Mutating a minibinder against a Fusobacterium winged helix-turn-helix transcriptional regulator

Target: MEESSLKDTLFSYMSRLHNKGDVFLCDELKKRGITGLVYSHISIIAILSIYKVLSMKEVSEKISKDKSTVTTLVNKLVKLGYVKKSISLEDKRVIFLSLEKKADEITEIISEVSQIFEKKVETILGPCDIDLLMRILNKLVNNF

Starting binder: GLSPEEREEREERRKARARRENDAAIINAAIPMGDPKAREALERLKRRLEENGELSEAENSRLSEIVYKVRKALEARQ

All structures and changes in binding were computed, not measured.

1. Incorporating N22D, R62N and Y68K was predicted to reduce affinity sharply. Binder N22 had hydrogen-bonded to the target's L99 backbone, and Y68 had rested against target E58 and F96, while position 62 was peripheral. No reliable pose emerged, so blaming those contacts would be a guess. The start remained the working design.

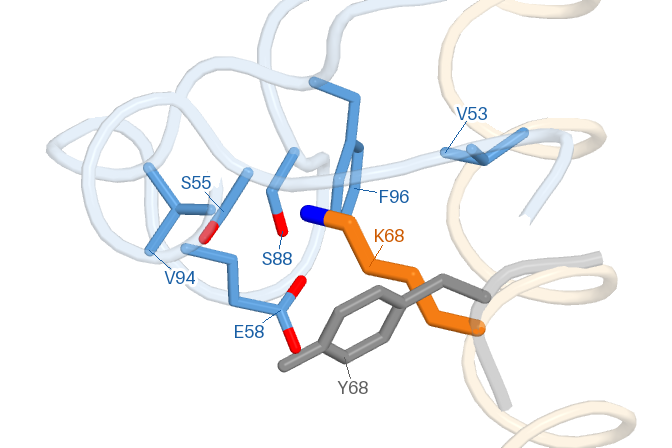
Y68K overlaid on the earlier pose near target E58 and F96, with the old side chain gray, the new orange and target residues blue. These views use one predicted model apiece and draw its polar contacts as dashes; some don't hold up in repeat predictions, and the text doesn't count them.

2. With R19A, S64A and Y68N, predicted target engagement improved, and all three were kept. Binder N68 hydrogen-bonded to target E58 and the V53 backbone, A64 gave up a bond to target S86, and both still touched target F96. Position 19 lost only a glancing contact. The new bonds may have outweighed the losses, which included backbone bonds from binder E65 and R71.

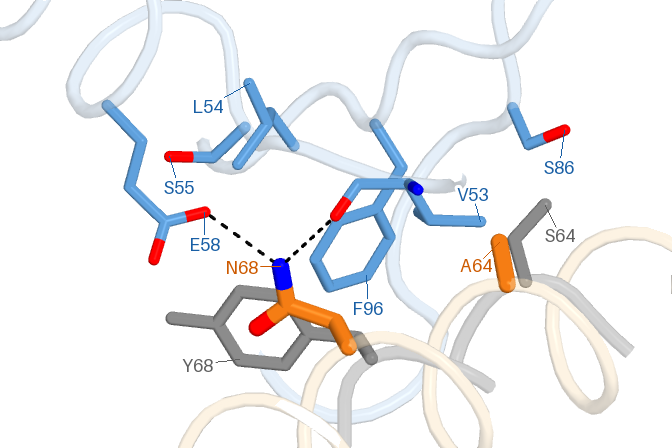
Y68N and S64A beside target V53, E58, S86 and F96.

3. N60P, K69Y and K72Y were a large loss for predicted binding. The binder's lysines had formed salt bridges with target E90 and E58, which tyrosine cannot make, and proline may have distorted helix 3. The model could not place this binder with confidence.

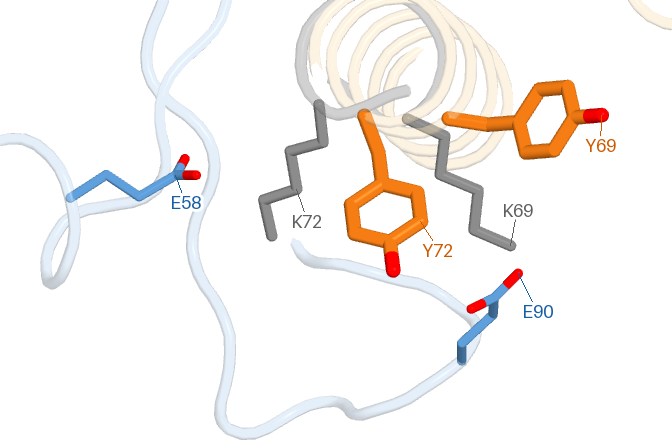
K72Y and K69Y overlaid on the earlier pose, near target E58 and E90.

4. In terms of predicted binding, K15E with S61D was a big step backward. Binder K15 had no stable contact, whereas S61 had hydrogen-bonded to the target's I87 backbone. Aspartate may have fitted poorly there, lacking serine's hydroxyl donor, but the pose was too uncertain to tell.

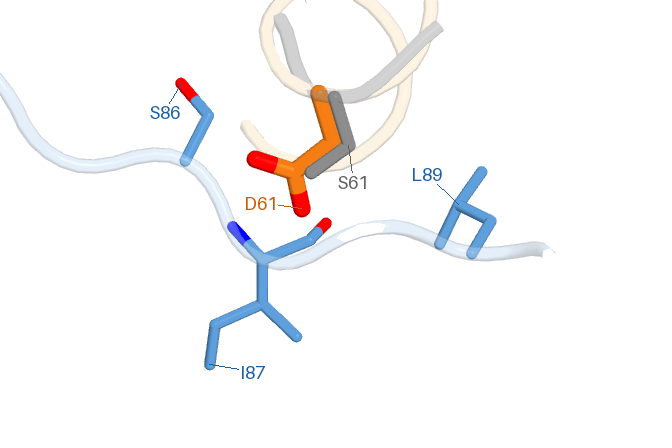
S61D overlaid on the earlier pose, near target I87 and L89.

5. Incorporating A19R, N22V and N60Q was predicted to boost affinity, making this the working design. The restored R19 now touched target K84, hydrogen-bonded to S98 and the L99 backbone, and salt-bridged E100. Binder V22 traded a backbone bond for packing on target E100 alongside K101, and Q60 bonded to target K84. Binder E21 and E57 gained salt bridges to target K101 and K84. Since arginine had done little here originally, the accompanying mutations probably helped seat it.

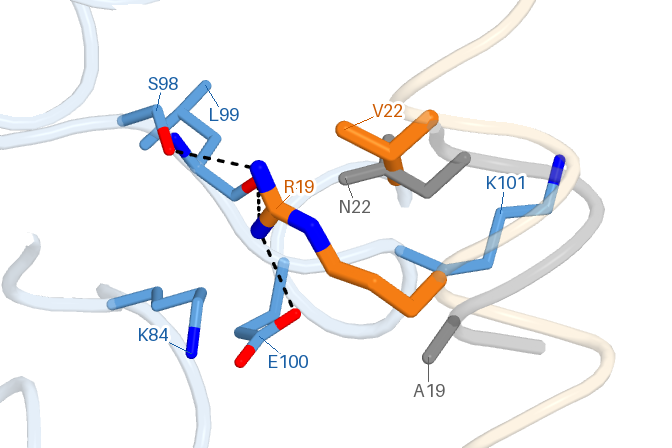
N22V and A19R beside target K84, S98, L99, E100 and K101.

6. With I26V and K69Y, modelled engagement fell far below the working design's. The shorter valine lost faint contacts around target V53, and tyrosine forfeited the salt bridge to target E90. Binder R19 also lost its hydrogen bonds, and new backbone bonds from helix 3 apparently could not compensate.

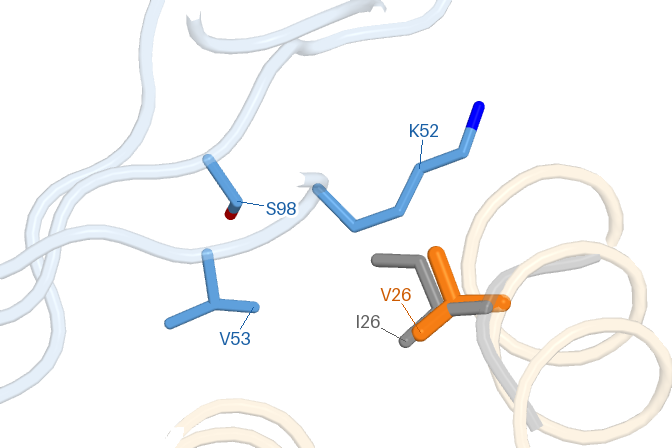
I26V near target K52, V53 and S98.

7. E21P with R71Q was a heavy loss for computed binding. Binder E21 had paired with target K101, and R71 with target E58. No trustworthy pose resulted, but both charges were gone, and proline may have bent helix 1.

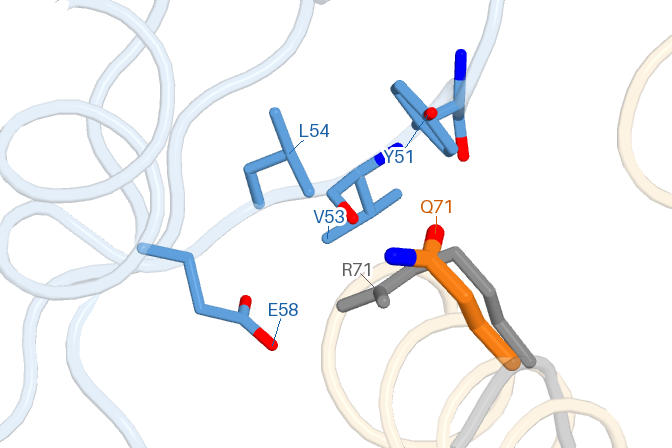
R71Q overlaid on the earlier pose, near target Y51, L54 and E58.

8. For predicted binding, A64V, E65M and R71W were a major setback. Methionine could not replace binder E65's hydrogen bond to target S88, nor tryptophan the salt bridge to target E58, and valine might have crowded target F96. Without a dependable pose, these remained inferences.

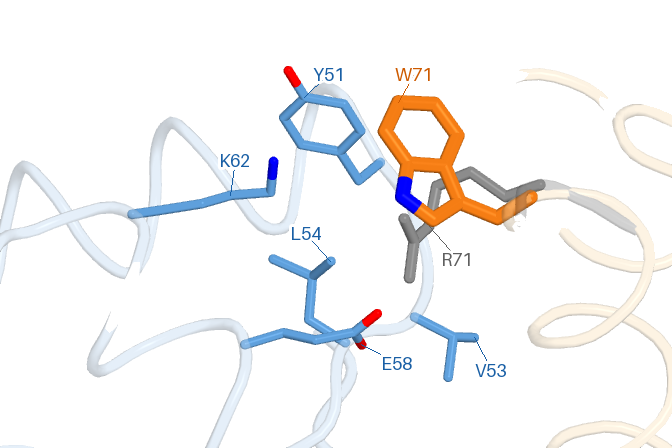
R71W overlaid on the earlier pose, near target Y51 and E58.

9. Incorporating E57D, E65P and K72N was expected to cut affinity severely. The original side chains had engaged target K84, S88 and E58, respectively. The binder's placement became uncertain; shorter reach, a proline within helix 3 and a lost positive charge were all plausible causes.

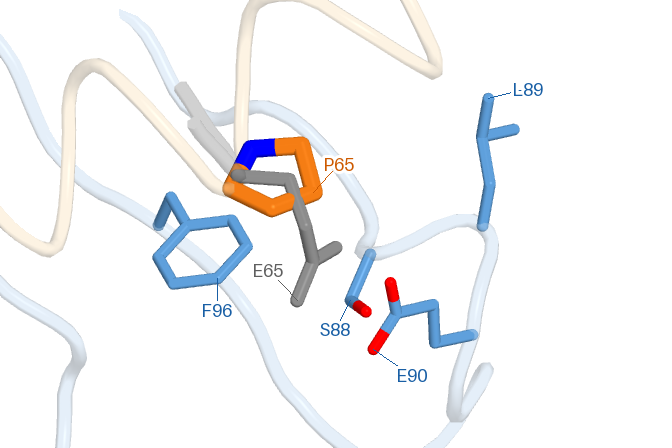
E65P overlaid on the earlier pose, near target S88, E90 and F96.

10. With V22T, R71Q and E75R, predicted engagement dropped steeply. Binder R75 took over position 71's salt bridge to target E58, but sat near the target's like-charged K62. Binder T22 only grazed the target, and R19 lost its hydrogen bonds, suggesting that helix 1 had loosened.

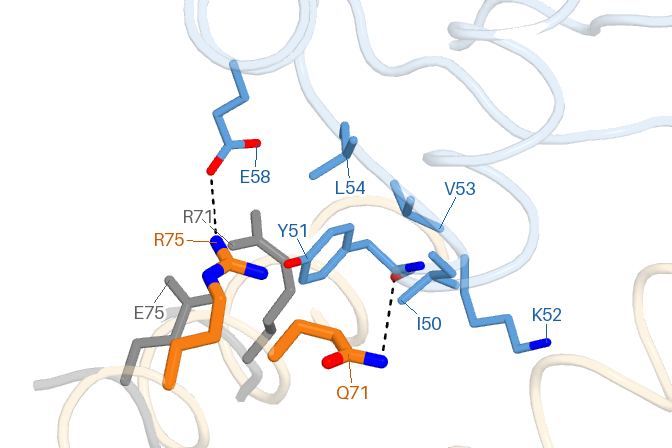
R71Q and E75R beside target Y51, L54 and E58.

11. R19S, V67M and N68I were a loss for modelled binding. Binder M67 and I68 added packing along target K52, V53 and L54, but isoleucine dropped the hydrogen bond to target E58, and serine kept none of R19's contacts. Extra nonpolar contact seemingly did not repay the polar losses.

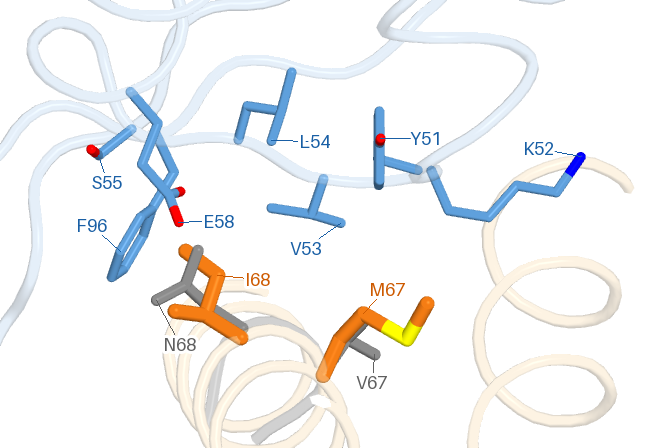
N68I and V67M beside target K52, V53, L54 and F96.

12. In terms of computed binding, A64F with N68K was a step backward. Phenylalanine reached target V53 and S86, while lysine lost the bond to target E58 and formed no salt bridge in its place. Binder E57, S61 and K69 also lost polar contacts, perhaps because the bulky ring shifted helix 3.

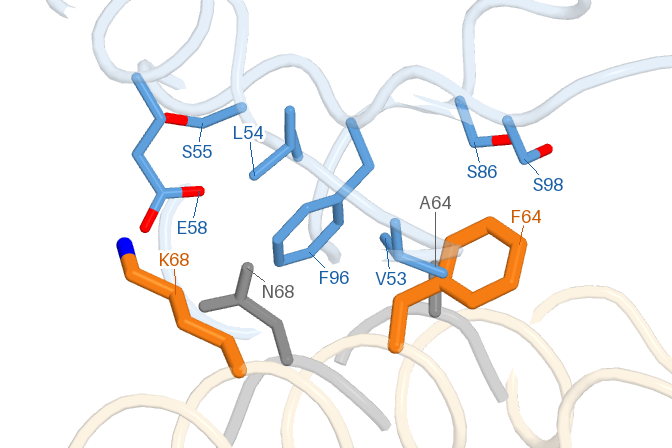
A64F and N68K beside target V53, E58, S86 and F96.

13. Incorporating A18G and N68Y was predicted to raise affinity, and both were carried forward. Glycine gave up most contact with target K101, while the restored tyrosine lay against target E58 and F96. Binder I26 now packed against target V53, and R71 regained its bond to that residue's backbone, although binder E75 neared the target's like-charged E58. Tyrosine had been removed in an earlier improvement, so its value may depend on context.

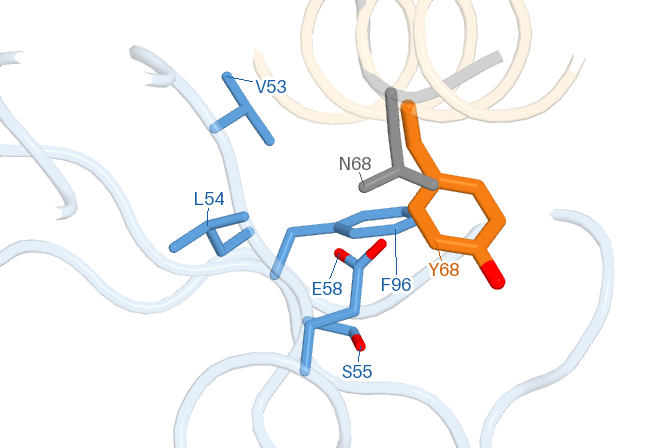
N68Y beside target V53, E58 and F96.

14. With R19K, A64L and K69R, predicted engagement fell below the working design's. Binder R69 preserved the salt bridge to target E90, and L64 added contact with target V53. Binder K19, however, lost arginine's whole network and sat near the target's positive K84. That site probably needed arginine's branched hydrogen-bond donors as well as its charge.

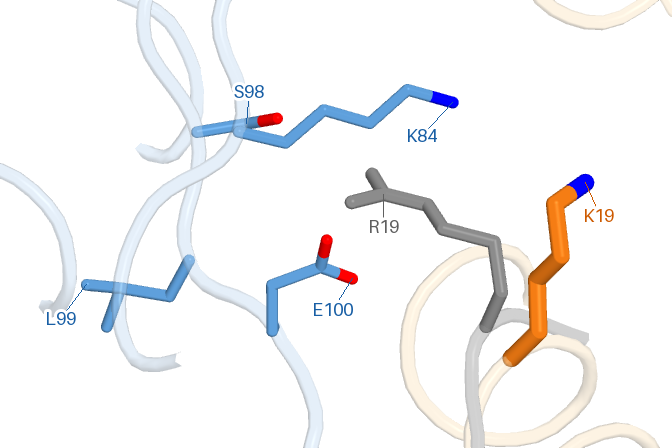
R19K near target K84, S98, L99 and E100.

15. E21I, Q60R and S61Q were a large loss for expected binding. Isoleucine removed the salt bridge to target K101, and arginine replaced a hydrogen bond to target K84 with likely repulsion. Binder Q61 added a bond to target S86, but R19 lost its bonds to target S98 and L99.

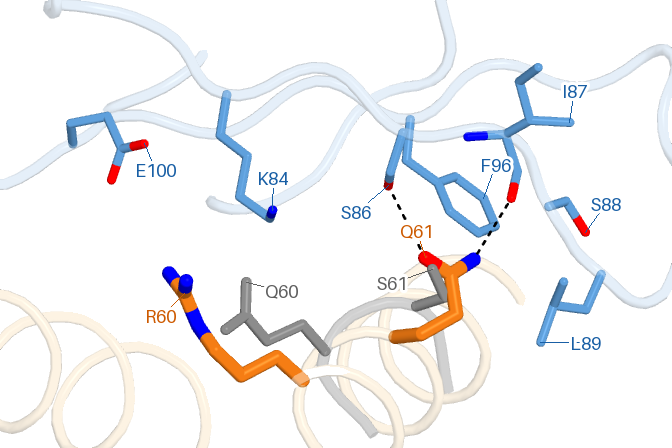
S61Q and Q60R beside target K84, S86, I87 and L89.

16. For predicted binding, G18N, V67I and K69L were a step down. Binder N18 packed against target K101, and I67 still touched target V53. Leucine could not maintain the salt bridge to target E90, a plausible cause, though binder I26 also lost its packing.

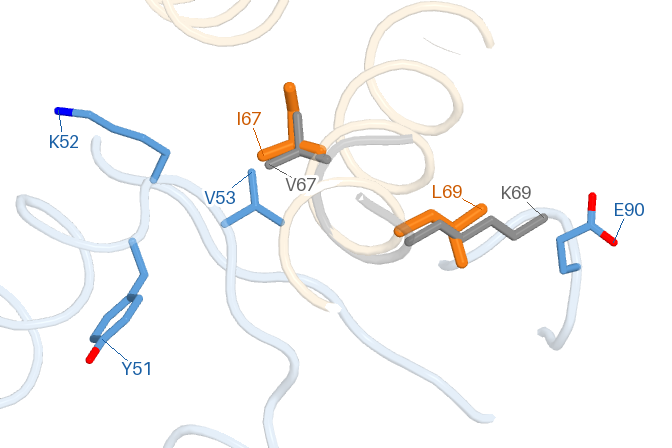
V67I and K69L near target V53 and E90.

17. Incorporating E57R and R71Y was predicted to weaken affinity greatly. The charge reversal broke the salt bridge to target K84. Tyrosine still touched target Y51 but lost arginine's links to target E58 and the V53 backbone. New packing elsewhere on helix 3 apparently fell short.

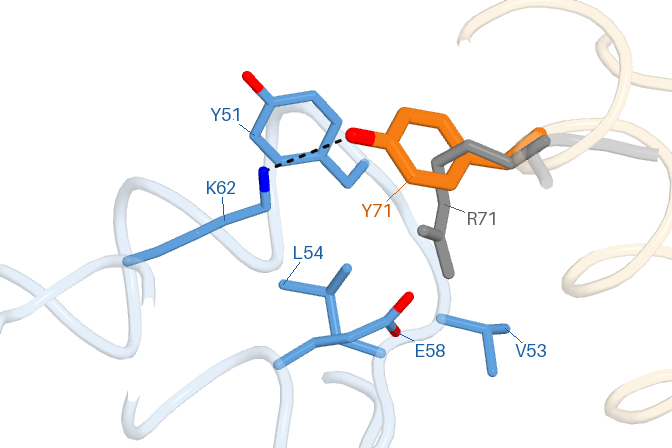
R71Y beside target Y51, V53 and E58.

Design 13 was the best overall, with far better predicted binding than the start. Its net mutations were A18G, N22V, N60Q and S64A, since binder R19 and Y68 had both returned.

Final binder: GLSPEEREEREERRKARGRREVDAAIINAAIPMGDPKAREALERLKRRLEENGELSEAEQSRLAEIVYKVRKALEARQ

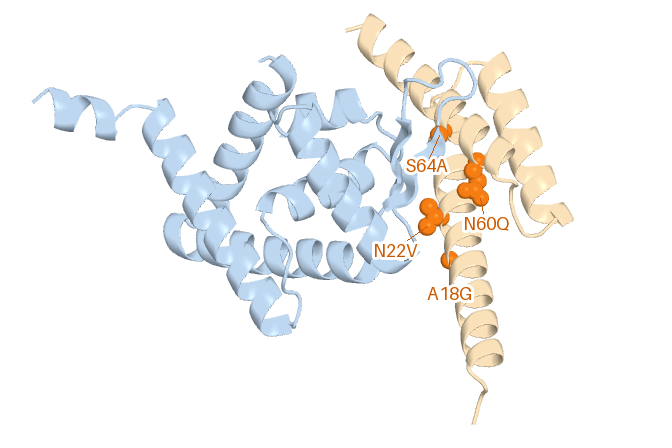
The final complex, with the target pale blue, the binder pale orange and side chains that differ from the start as orange spheres.

No mutation was tested alone, so individual preferences are inferred. On helix 1, the predictions favored arginine at 19 for target S98, L99 and E100, an acid at 21 for target K101, and nonpolar packing at 22 and 26. On helix 3, they favored an acid at 57 and a neutral amide at 60 around target K84, with serine at 61 and glutamate at 65 bonding to target I87 and S88. Small A64, V67 and aromatic Y68 covered target F96 and V53, while positive side chains at 69, 71 and 72 met target E90 and E58. The predictions disfavored helix prolines, removing those salt bridges, a positive charge at 57 or 60, and extra bulk that cost polar contacts.